# Mutating a minibinder against a prophage protein

The target is a prophage protein, with this sequence: MTTIGKVKIVEIEDGPFMTDGEIAKYLYKTEVLDEKGNIDKKSNAYLRAQGNIKKFADNTPDGFVIDVDGRLTHLIAFLAWSIWSKKYRGMSRAPKFIDYFTENKNTLTSIL

The starting binder has this sequence: MSLEEMSVKELMEKAEELLDDAVKKVGPDESEEVGLDYVEALMDAAEAESDEEKKKILIDYIRNLEEVIKKAEEEAAQ

Structure prediction before any mutation:
Amino acid sequence: MTTIGKVKIVEIEDGPFMTDGEIAKYLYKTEVLDEKGNIDKKSNAYLRAQGNIKKFADNTPDGFVIDVDGRLTHLIAFLAWSIWSKKYRGMSRAPKFIDYFTENKNTLTSIL
Amino acid sequence: MSLEEMSVKELMEKAEELLDDAVKKVGPDESEEVGLDYVEALMDAAEAESDEEKKKILIDYIRNLEEVIKKAEEEAAQ
Repeated sequence: MTTIGKVKIVEIEDGPFMTDGEIAKYLYKTEVLDEKGNIDKKSNAYLRAQGNIKKFADNTPDGFVIDVDGRLTHLIAFLAWSIWSKKYRGMSRAPKFIDYFTENKNTLTSIL
Repeated sequence: MSLEEMSVKELMEKAEELLDDAVKKVGPDESEEVGLDYVEALMDAAEAESDEEKKKILIDYIRNLEEVIKKAEEEAAQ
């Protein structure tokens, strides 16, 4: 845990922090790319990923989404949230996201 | 070579090849779904106790992708 100017920064050892484009490329592979192999920020795939990352940022504890010259998002936490949201959609009983993340973070890290 | 003759590593390589093909042919909602399904399959395989269980999980995922691709190709042919 690193403190800068008396603000705590949560360090998560094995989860890379990624830009919106890097996450979109991970999820949508070449669909997010233009003909030159660059991320197409106008593509439906990019806009979908960006919207889901915003939902995650709005609904998660501080530390999984940070602003260091732009938004950086913890990949493992975002994947866990995406799977958790899909898995428990419409269910009256769901584990808390933080408990789900804690239980599954090592497995998710091991497959990356 | 049949899927059942492939190693876990070969099945993962096959799954990733088919996933890339599928996301080129389907819309962003279905691309997201099949992508998250693969991450979930890898999680289940990592937790499995035997290579036979890991292979079954991956083969089931690959069969689903083949069907997704087949349906997308049939729609494009009409």

All structures and binding outcomes here are computed predictions, not measurements.

## 1. Gly27, Asp29, Val39 and Glu40

Mutating binder Gly27 to Ala, Asp29 to Ala, Val39 to Ala and Glu40 to Arg seems to diminish predicted affinity sharply. The starting binder remains the template, the best design so far.

In the template, Asp29 forms a salt bridge with target Arg48, Val39 rests on target Ile83, and Glu40 lies near target Lys86 and Lys87. The mutant cannot be placed reliably, so lost contacts and repulsion between Arg40 and those lysines are only possible explanations.

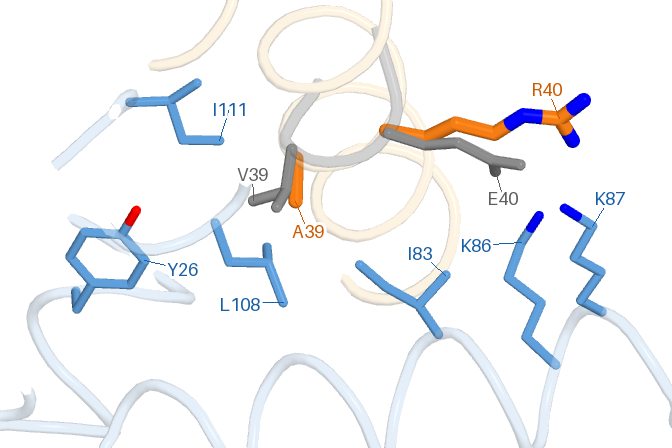
Glu40 to Arg and Val39 to Ala, overlaid on the template pose near target Ile83, Lys86 and Lys87, with old side chains gray, new ones orange and target residues blue. Here and below, any dashes link polar atoms that lie close in one sampled model; only those that persist from model to model count as bonds in the text.

## 2. Pro28

Pro28 to Glu is a predicted gain for binding, and this design becomes the template.

At the start of binder helix 2, proline simply touches target Asn44. Glutamate hydrogen-bonds to it and reaches target Arg48, whose positive charge plausibly suits an acid. Helix 1 also adjusts: Glu16 pairs with target Lys29, and Asp20 meets target Lys29 and Thr30. Some contacts disappear, including binder Ser31's hydrogen bond to target Glu31.

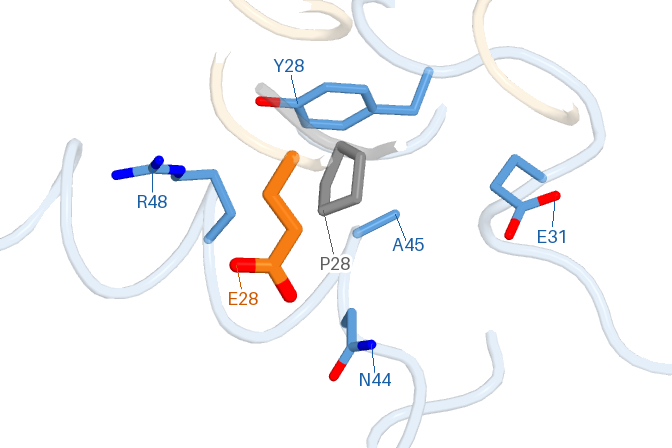
Pro28 to Glu beside target Asn44 and Arg48.

## 3. Val23, Glu47, Ser50 and Ile69

Introduce Val23 to Leu, Glu47 to Lys, Ser50 to Thr and Ile69 to Ala, and you get an improvement in predicted binding. All four carry forward.

On helix 1, the longer Leu23 spans target Tyr28 and Lys29, where valine reaches only Tyr28. On helix 2, Lys47 still leans on target Thr107, but the hydrogen bond moves to target Asn104. Binder positions 50 and 69 make no lasting target contact. No mutation can be credited individually.

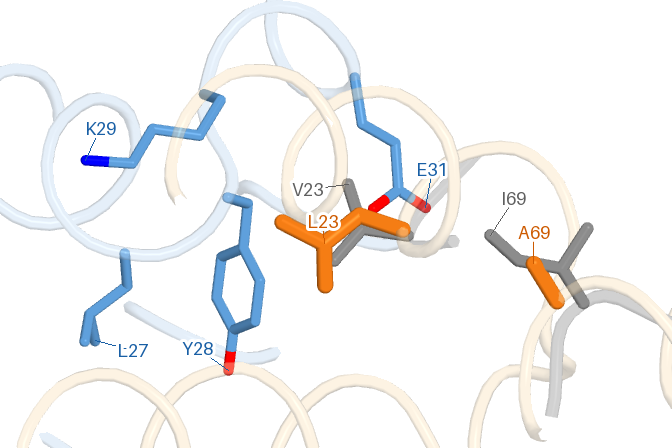
Val23 to Leu and Ile69 to Ala, with target Tyr28 and Lys29.

## 4. Lys9, Lys24, Ser31 and Met43

For Lys9 to Ile, Lys24 to Glu, Ser31 to Ile and Met43 to Ser, predicted affinity is far down. The template stays.

No dependable bound structure emerges. In the template, Met43 lies across target Asn104, Thr107 and Leu108, a surface serine is probably too short to cover. Reversing the charge of Lys24 may also cost its hydrogen bond to target Thr30.

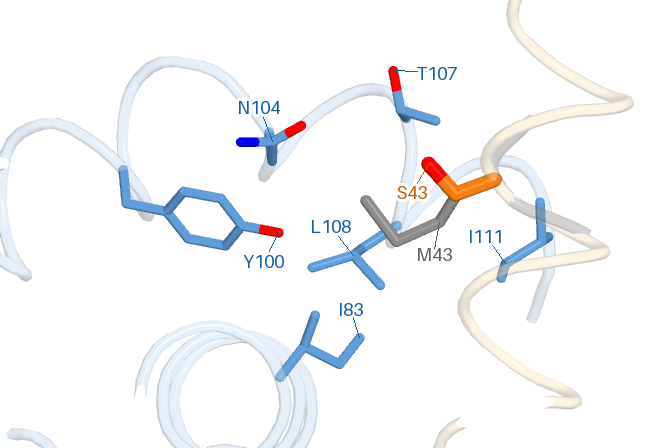
Met43 to Ser, overlaid on the template pose near target Asn104, Thr107 and Leu108.

## 5. Asp20, Glu28 and Lys47

With the template as the baseline, mutating Asp20 to Ser, Glu28 to Pro and Lys47 to Glu lowers computed affinity, so none is kept.

Asp20 hydrogen-bonds to both the backbone and side chain of target Thr30, whereas Ser20 merely grazes target Lys29. Binder Lys24 also lets go of Thr30, suggesting a loosened helix 1. The other mutations restore starting residues, with Pro28 undoing the favorable change of design 2.

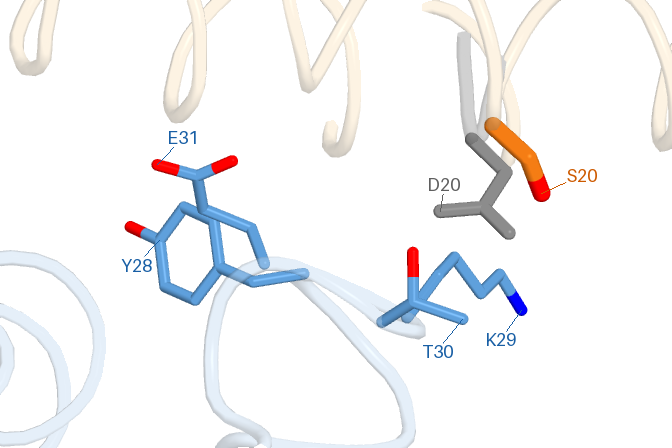
Asp20 to Ser beside target Lys29 and Thr30.

## 6. Asp20, Glu32, Leu36 and Leu42

Combining Asp20 to Asn, Glu32 to Asn, Leu36 to Tyr and Leu42 to Ala seems to diminish modelled affinity greatly. The template stands.

The contacts do not explain so large a drop. Asn20 retains the hydrogen bonds to target Thr30, Asn32 and Tyr36 hydrogen-bond to target Asn52, and Ala42 still touches target Ile111. Looser packing of binder positions 20 and 24 against Thr30 may contribute.

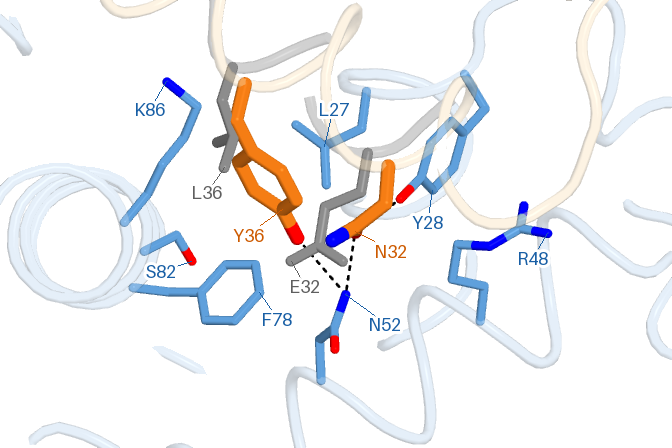
Leu36 to Tyr and Glu32 to Asn among target Leu27, Tyr28, Asn52 and Ser82.

## 7. Met43

Met43 to Leu is a predicted loss for binding, so methionine stays.

Leucine touches the same target residues, Asn104, Thr107 and Leu108, although distant binder Lys24 loses its packing against target Thr30. Both side chains are hydrophobic, so shape may matter: flexible, unbranched methionine probably fits this surface more closely.

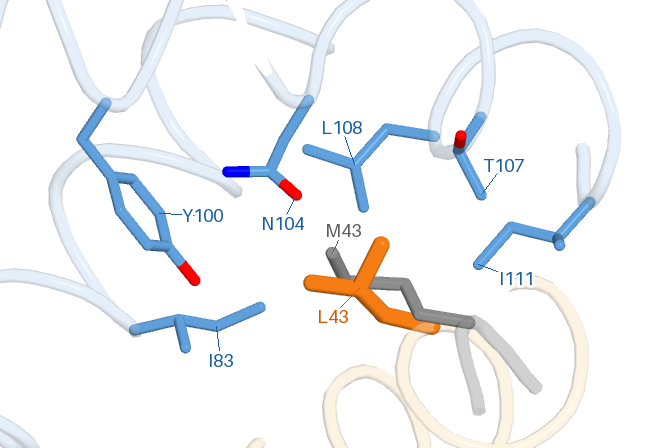
Met43 to Leu against target Asn104, Thr107 and Leu108.

## 8. Lys24, Ser31, Asp37 and Lys47

Introduce Lys24 to Arg, Ser31 to Arg, Asp37 to Pro and Lys47 to Glu, and you get a steep decline in predicted binding. The design is dropped.

Its position on the target is uncertain. Proline lacks a backbone amide hydrogen and may distort the middle of helix 2. The template's hydrogen bonds from Lys24 to target Thr30 and from Lys47 to target Asn104 are also at risk.

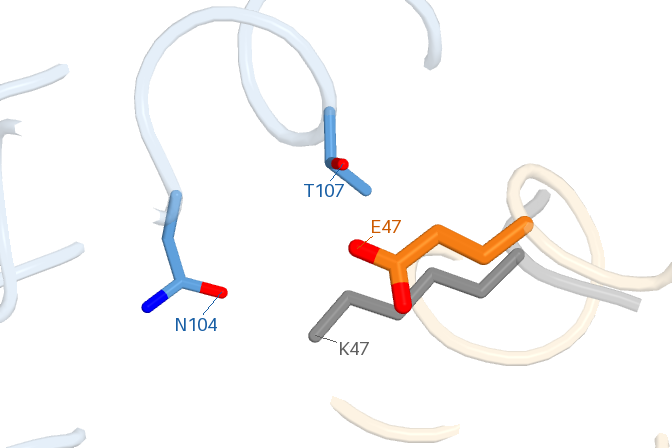
Lys47 to Glu, overlaid on the template pose near target Asn104 and Thr107.

## 9. Asp29

For Asp29 to Glu, predicted affinity is essentially flat, and the template is unchanged.

Although Asp29 pairs with target Arg48 in the starting binder, it has no steady partner in the template. Glutamate finds none either and preserves the charge, which probably explains the tolerance.

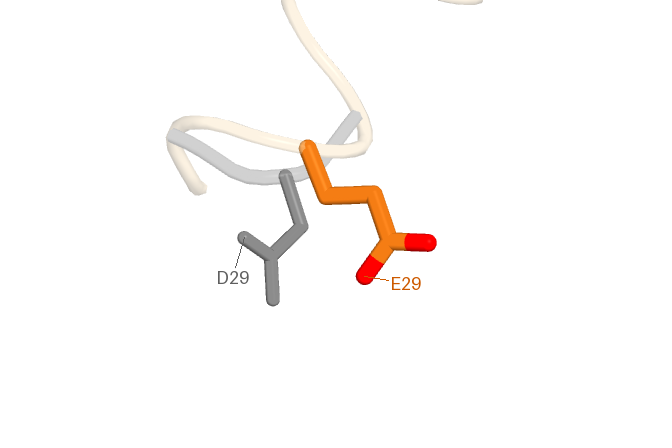
Asp29 to Glu, with no target residue near enough to draw.

## 10. Glu28, Leu36, Glu40 and Lys47

Relative to the template, mutating Glu28 to Lys, Leu36 to Tyr, Glu40 to Tyr and Lys47 to Leu greatly lowers expected affinity. Nothing carries forward.

Without a trustworthy complex, we reason from the template. Lys28 would put positive charge beside target Arg48, Tyr40 cannot form glutamate's salt bridge with target Lys86, and the Leu47 side chain cannot hydrogen-bond to target Asn104.

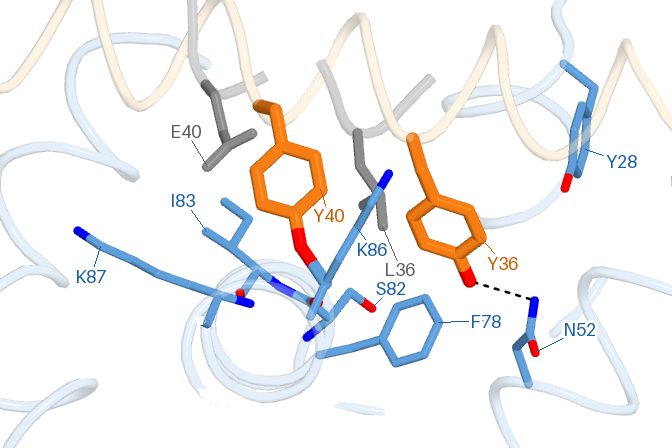
Leu36 to Tyr and Glu40 to Tyr near target Ser82, Ile83 and Lys86.

## 11. Glu32, Asp37, Leu42 and Lys47

Mutating Glu32 to Trp, Asp37 to Leu, Leu42 to Val and Lys47 to Ala seems to diminish predicted affinity severely, leaving the template in place.

In the template, Glu32, Asp37 and Lys47 make polar contacts with target Asn52, Lys86 and Asn104, respectively. Replacing them all with largely nonpolar side chains may be too costly, though the modelled complex is too uncertain to tell.

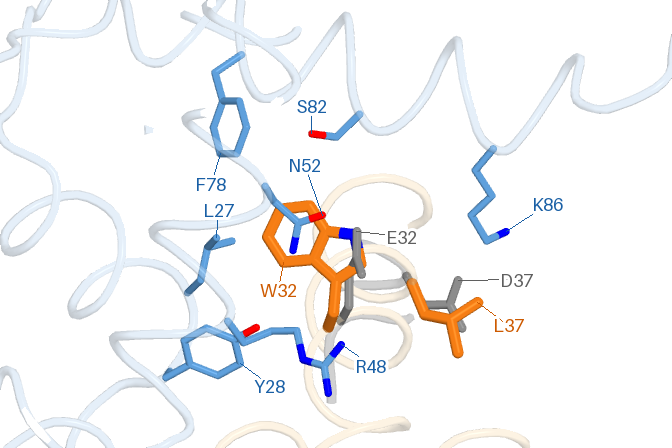
Glu32 to Trp and Asp37 to Leu near target Tyr28, Asn52 and Lys86.

## 12. Glu32, Leu36, Glu40 and Met43

The combination of Glu32 to Thr, Leu36 to Arg, Glu40 to Gly and Met43 to Trp is a large predicted loss for binding and is discarded.

No convincing docking results. Arg36 would bring positive charge toward target Lys86 just as that lysine loses its partner, binder Glu40. Rigid, bulky tryptophan may also fit poorly where methionine lies against target Leu108.

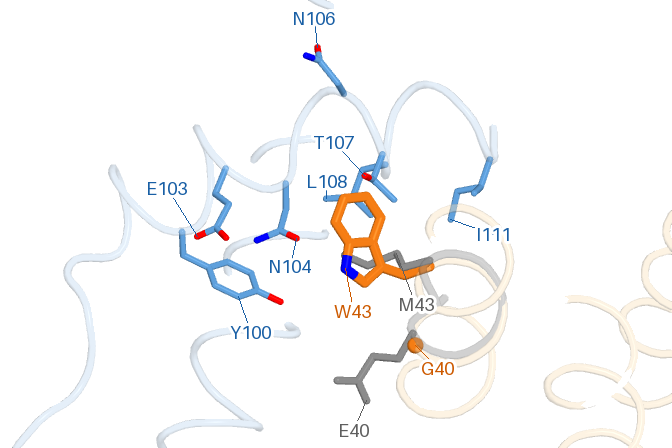
Met43 to Trp and Glu40 to Gly, overlaid on the template pose, with target Asn104, Thr107 and Leu108.

## 13. Gly35, Asp37, Leu42 and Met43

Introduce Gly35 to Ile, Asp37 to Ala, Leu42 to Ser and Met43 to Asp, and predicted binding declines steeply. We keep the template.

The mutant has no well-defined placement. Template Leu42 and Met43 cover target Ile111 and Leu108, respectively, and polar replacements probably suit these hydrophobic partners poorly. Ile35 might also crowd target Leu27.

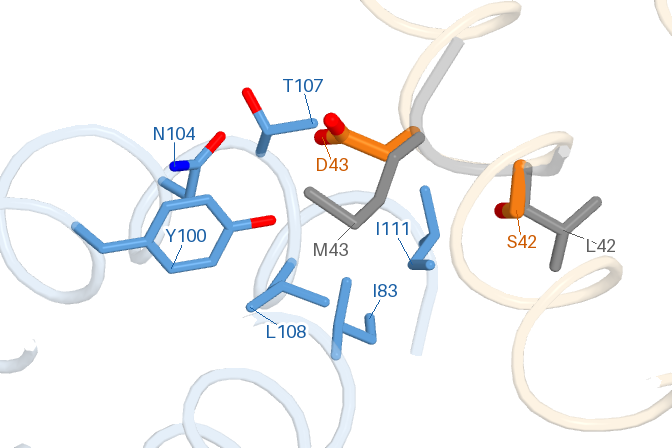
Met43 to Asp and Leu42 to Ser, overlaid on the template pose near target Leu108 and Ile111.

## 14. Glu16, Leu23 and Glu32

For Glu16 to Tyr, Leu23 to Trp and Glu32 to Leu, computed affinity is sharply down, and the template holds.

Tyr16 replaces a salt bridge to target Lys29 with a hydrogen bond, while Leu32 touches target Tyr28 but gives up the hydrogen bond to target Asn52. Trp23 contacts target Leu27 in place of Tyr28. Binder Leu19 and Asp20 lose their packing against Lys29, suggesting that the larger side chains displace helix 1.

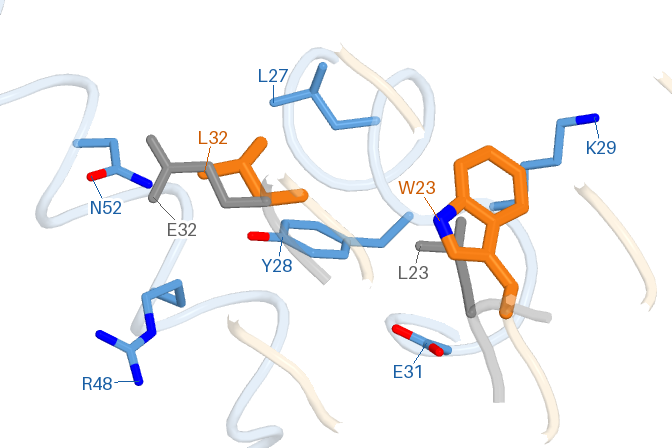
Leu23 to Trp and Glu32 to Leu among target Leu27, Tyr28, Lys29 and Asn52.

## 15. Val34, Leu36 and Asp37

Against the template, mutating Val34 to Leu, Leu36 to Phe and Asp37 to Gly raises predicted affinity. This design becomes the template.

Leu36 lies against target Ser82 and Lys86, whereas Phe36 nestles among target Leu27, Asn52, Phe78 and Ser82. Filling this partly hydrophobic pocket plausibly outweighs losing Asp37's salt bridge to target Lys86. Neither Leu34 nor Gly37 steadily touches the target, but indirect contributions cannot be excluded.

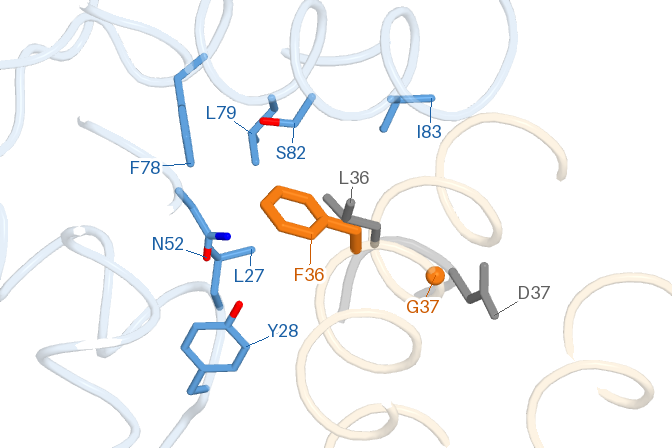
Leu36 to Phe and Asp37 to Gly, with target Leu27, Asn52, Phe78 and Ser82.

## 16. Glu16

Glu16 to Met seems to diminish predicted affinity, so glutamate stays.

Glutamate lies against target Lys29 and forms a salt bridge with it, while methionine only brushes it. Because the side chains are similar in length, charge is the likely difference.

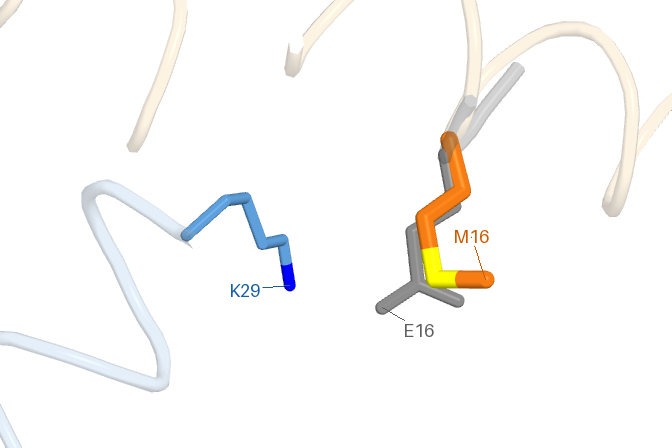
Glu16 to Met beside target Lys29.

## What the target wants from a binder

Design 15 is the best overall, with a confidently modelled interface and far better predicted binding than the start. It combines the mutations of designs 2, 3 and 15.

Its sequence is: MSLEEMSVKELMEKAEELLDDALKKVGEDESEELGFGYVEALMDAAKAETDEEKKKILIDYIRNLEEVAKKAEEEAAQ

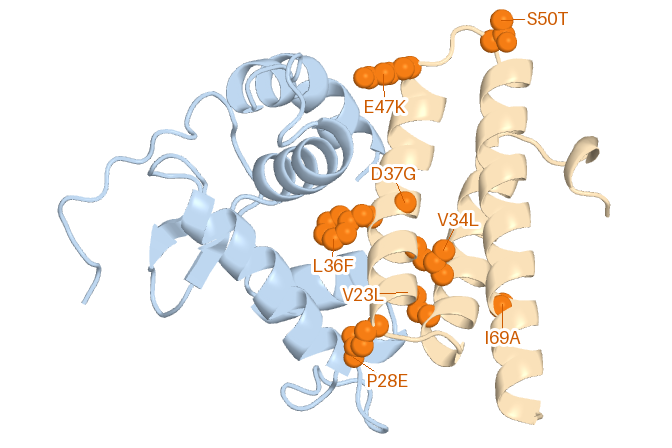
The final complex, with the target pale blue, the binder pale orange and side chains that differ from the start as orange spheres.

The predictions favor hydrophobic side chains along binder helix 2: Phe36 beside target Leu27 and Phe78, Val39 on target Leu79 and Ile83, Leu42 on target Ile111, and flexible Met43 across target Asn104, Thr107 and Leu108. On helix 1, Leu23 covers target Tyr28 and Lys29.

Around these, they favor acids facing the target's positive charges: binder Glu16, Glu28, Glu33 and Glu40 pair with target Lys29, Arg48, Lys86 and Lys87, respectively. Binder Asp20 and Lys24 hydrogen-bond to target Thr30, Glu32 to target Asn52, and Lys47 to target Asn104.

Single mutations support binder Glu16, Glu28 and Met43 most directly, arguing against methionine, proline and leucine at those respective positions. Less certainly, because they come only in combinations, the predictions disfavor positive charge at binder positions 28, 36 or 40, small or polar replacements at 39, 42 or 43, replacing Asp20 or Glu32, and proline within helix 2.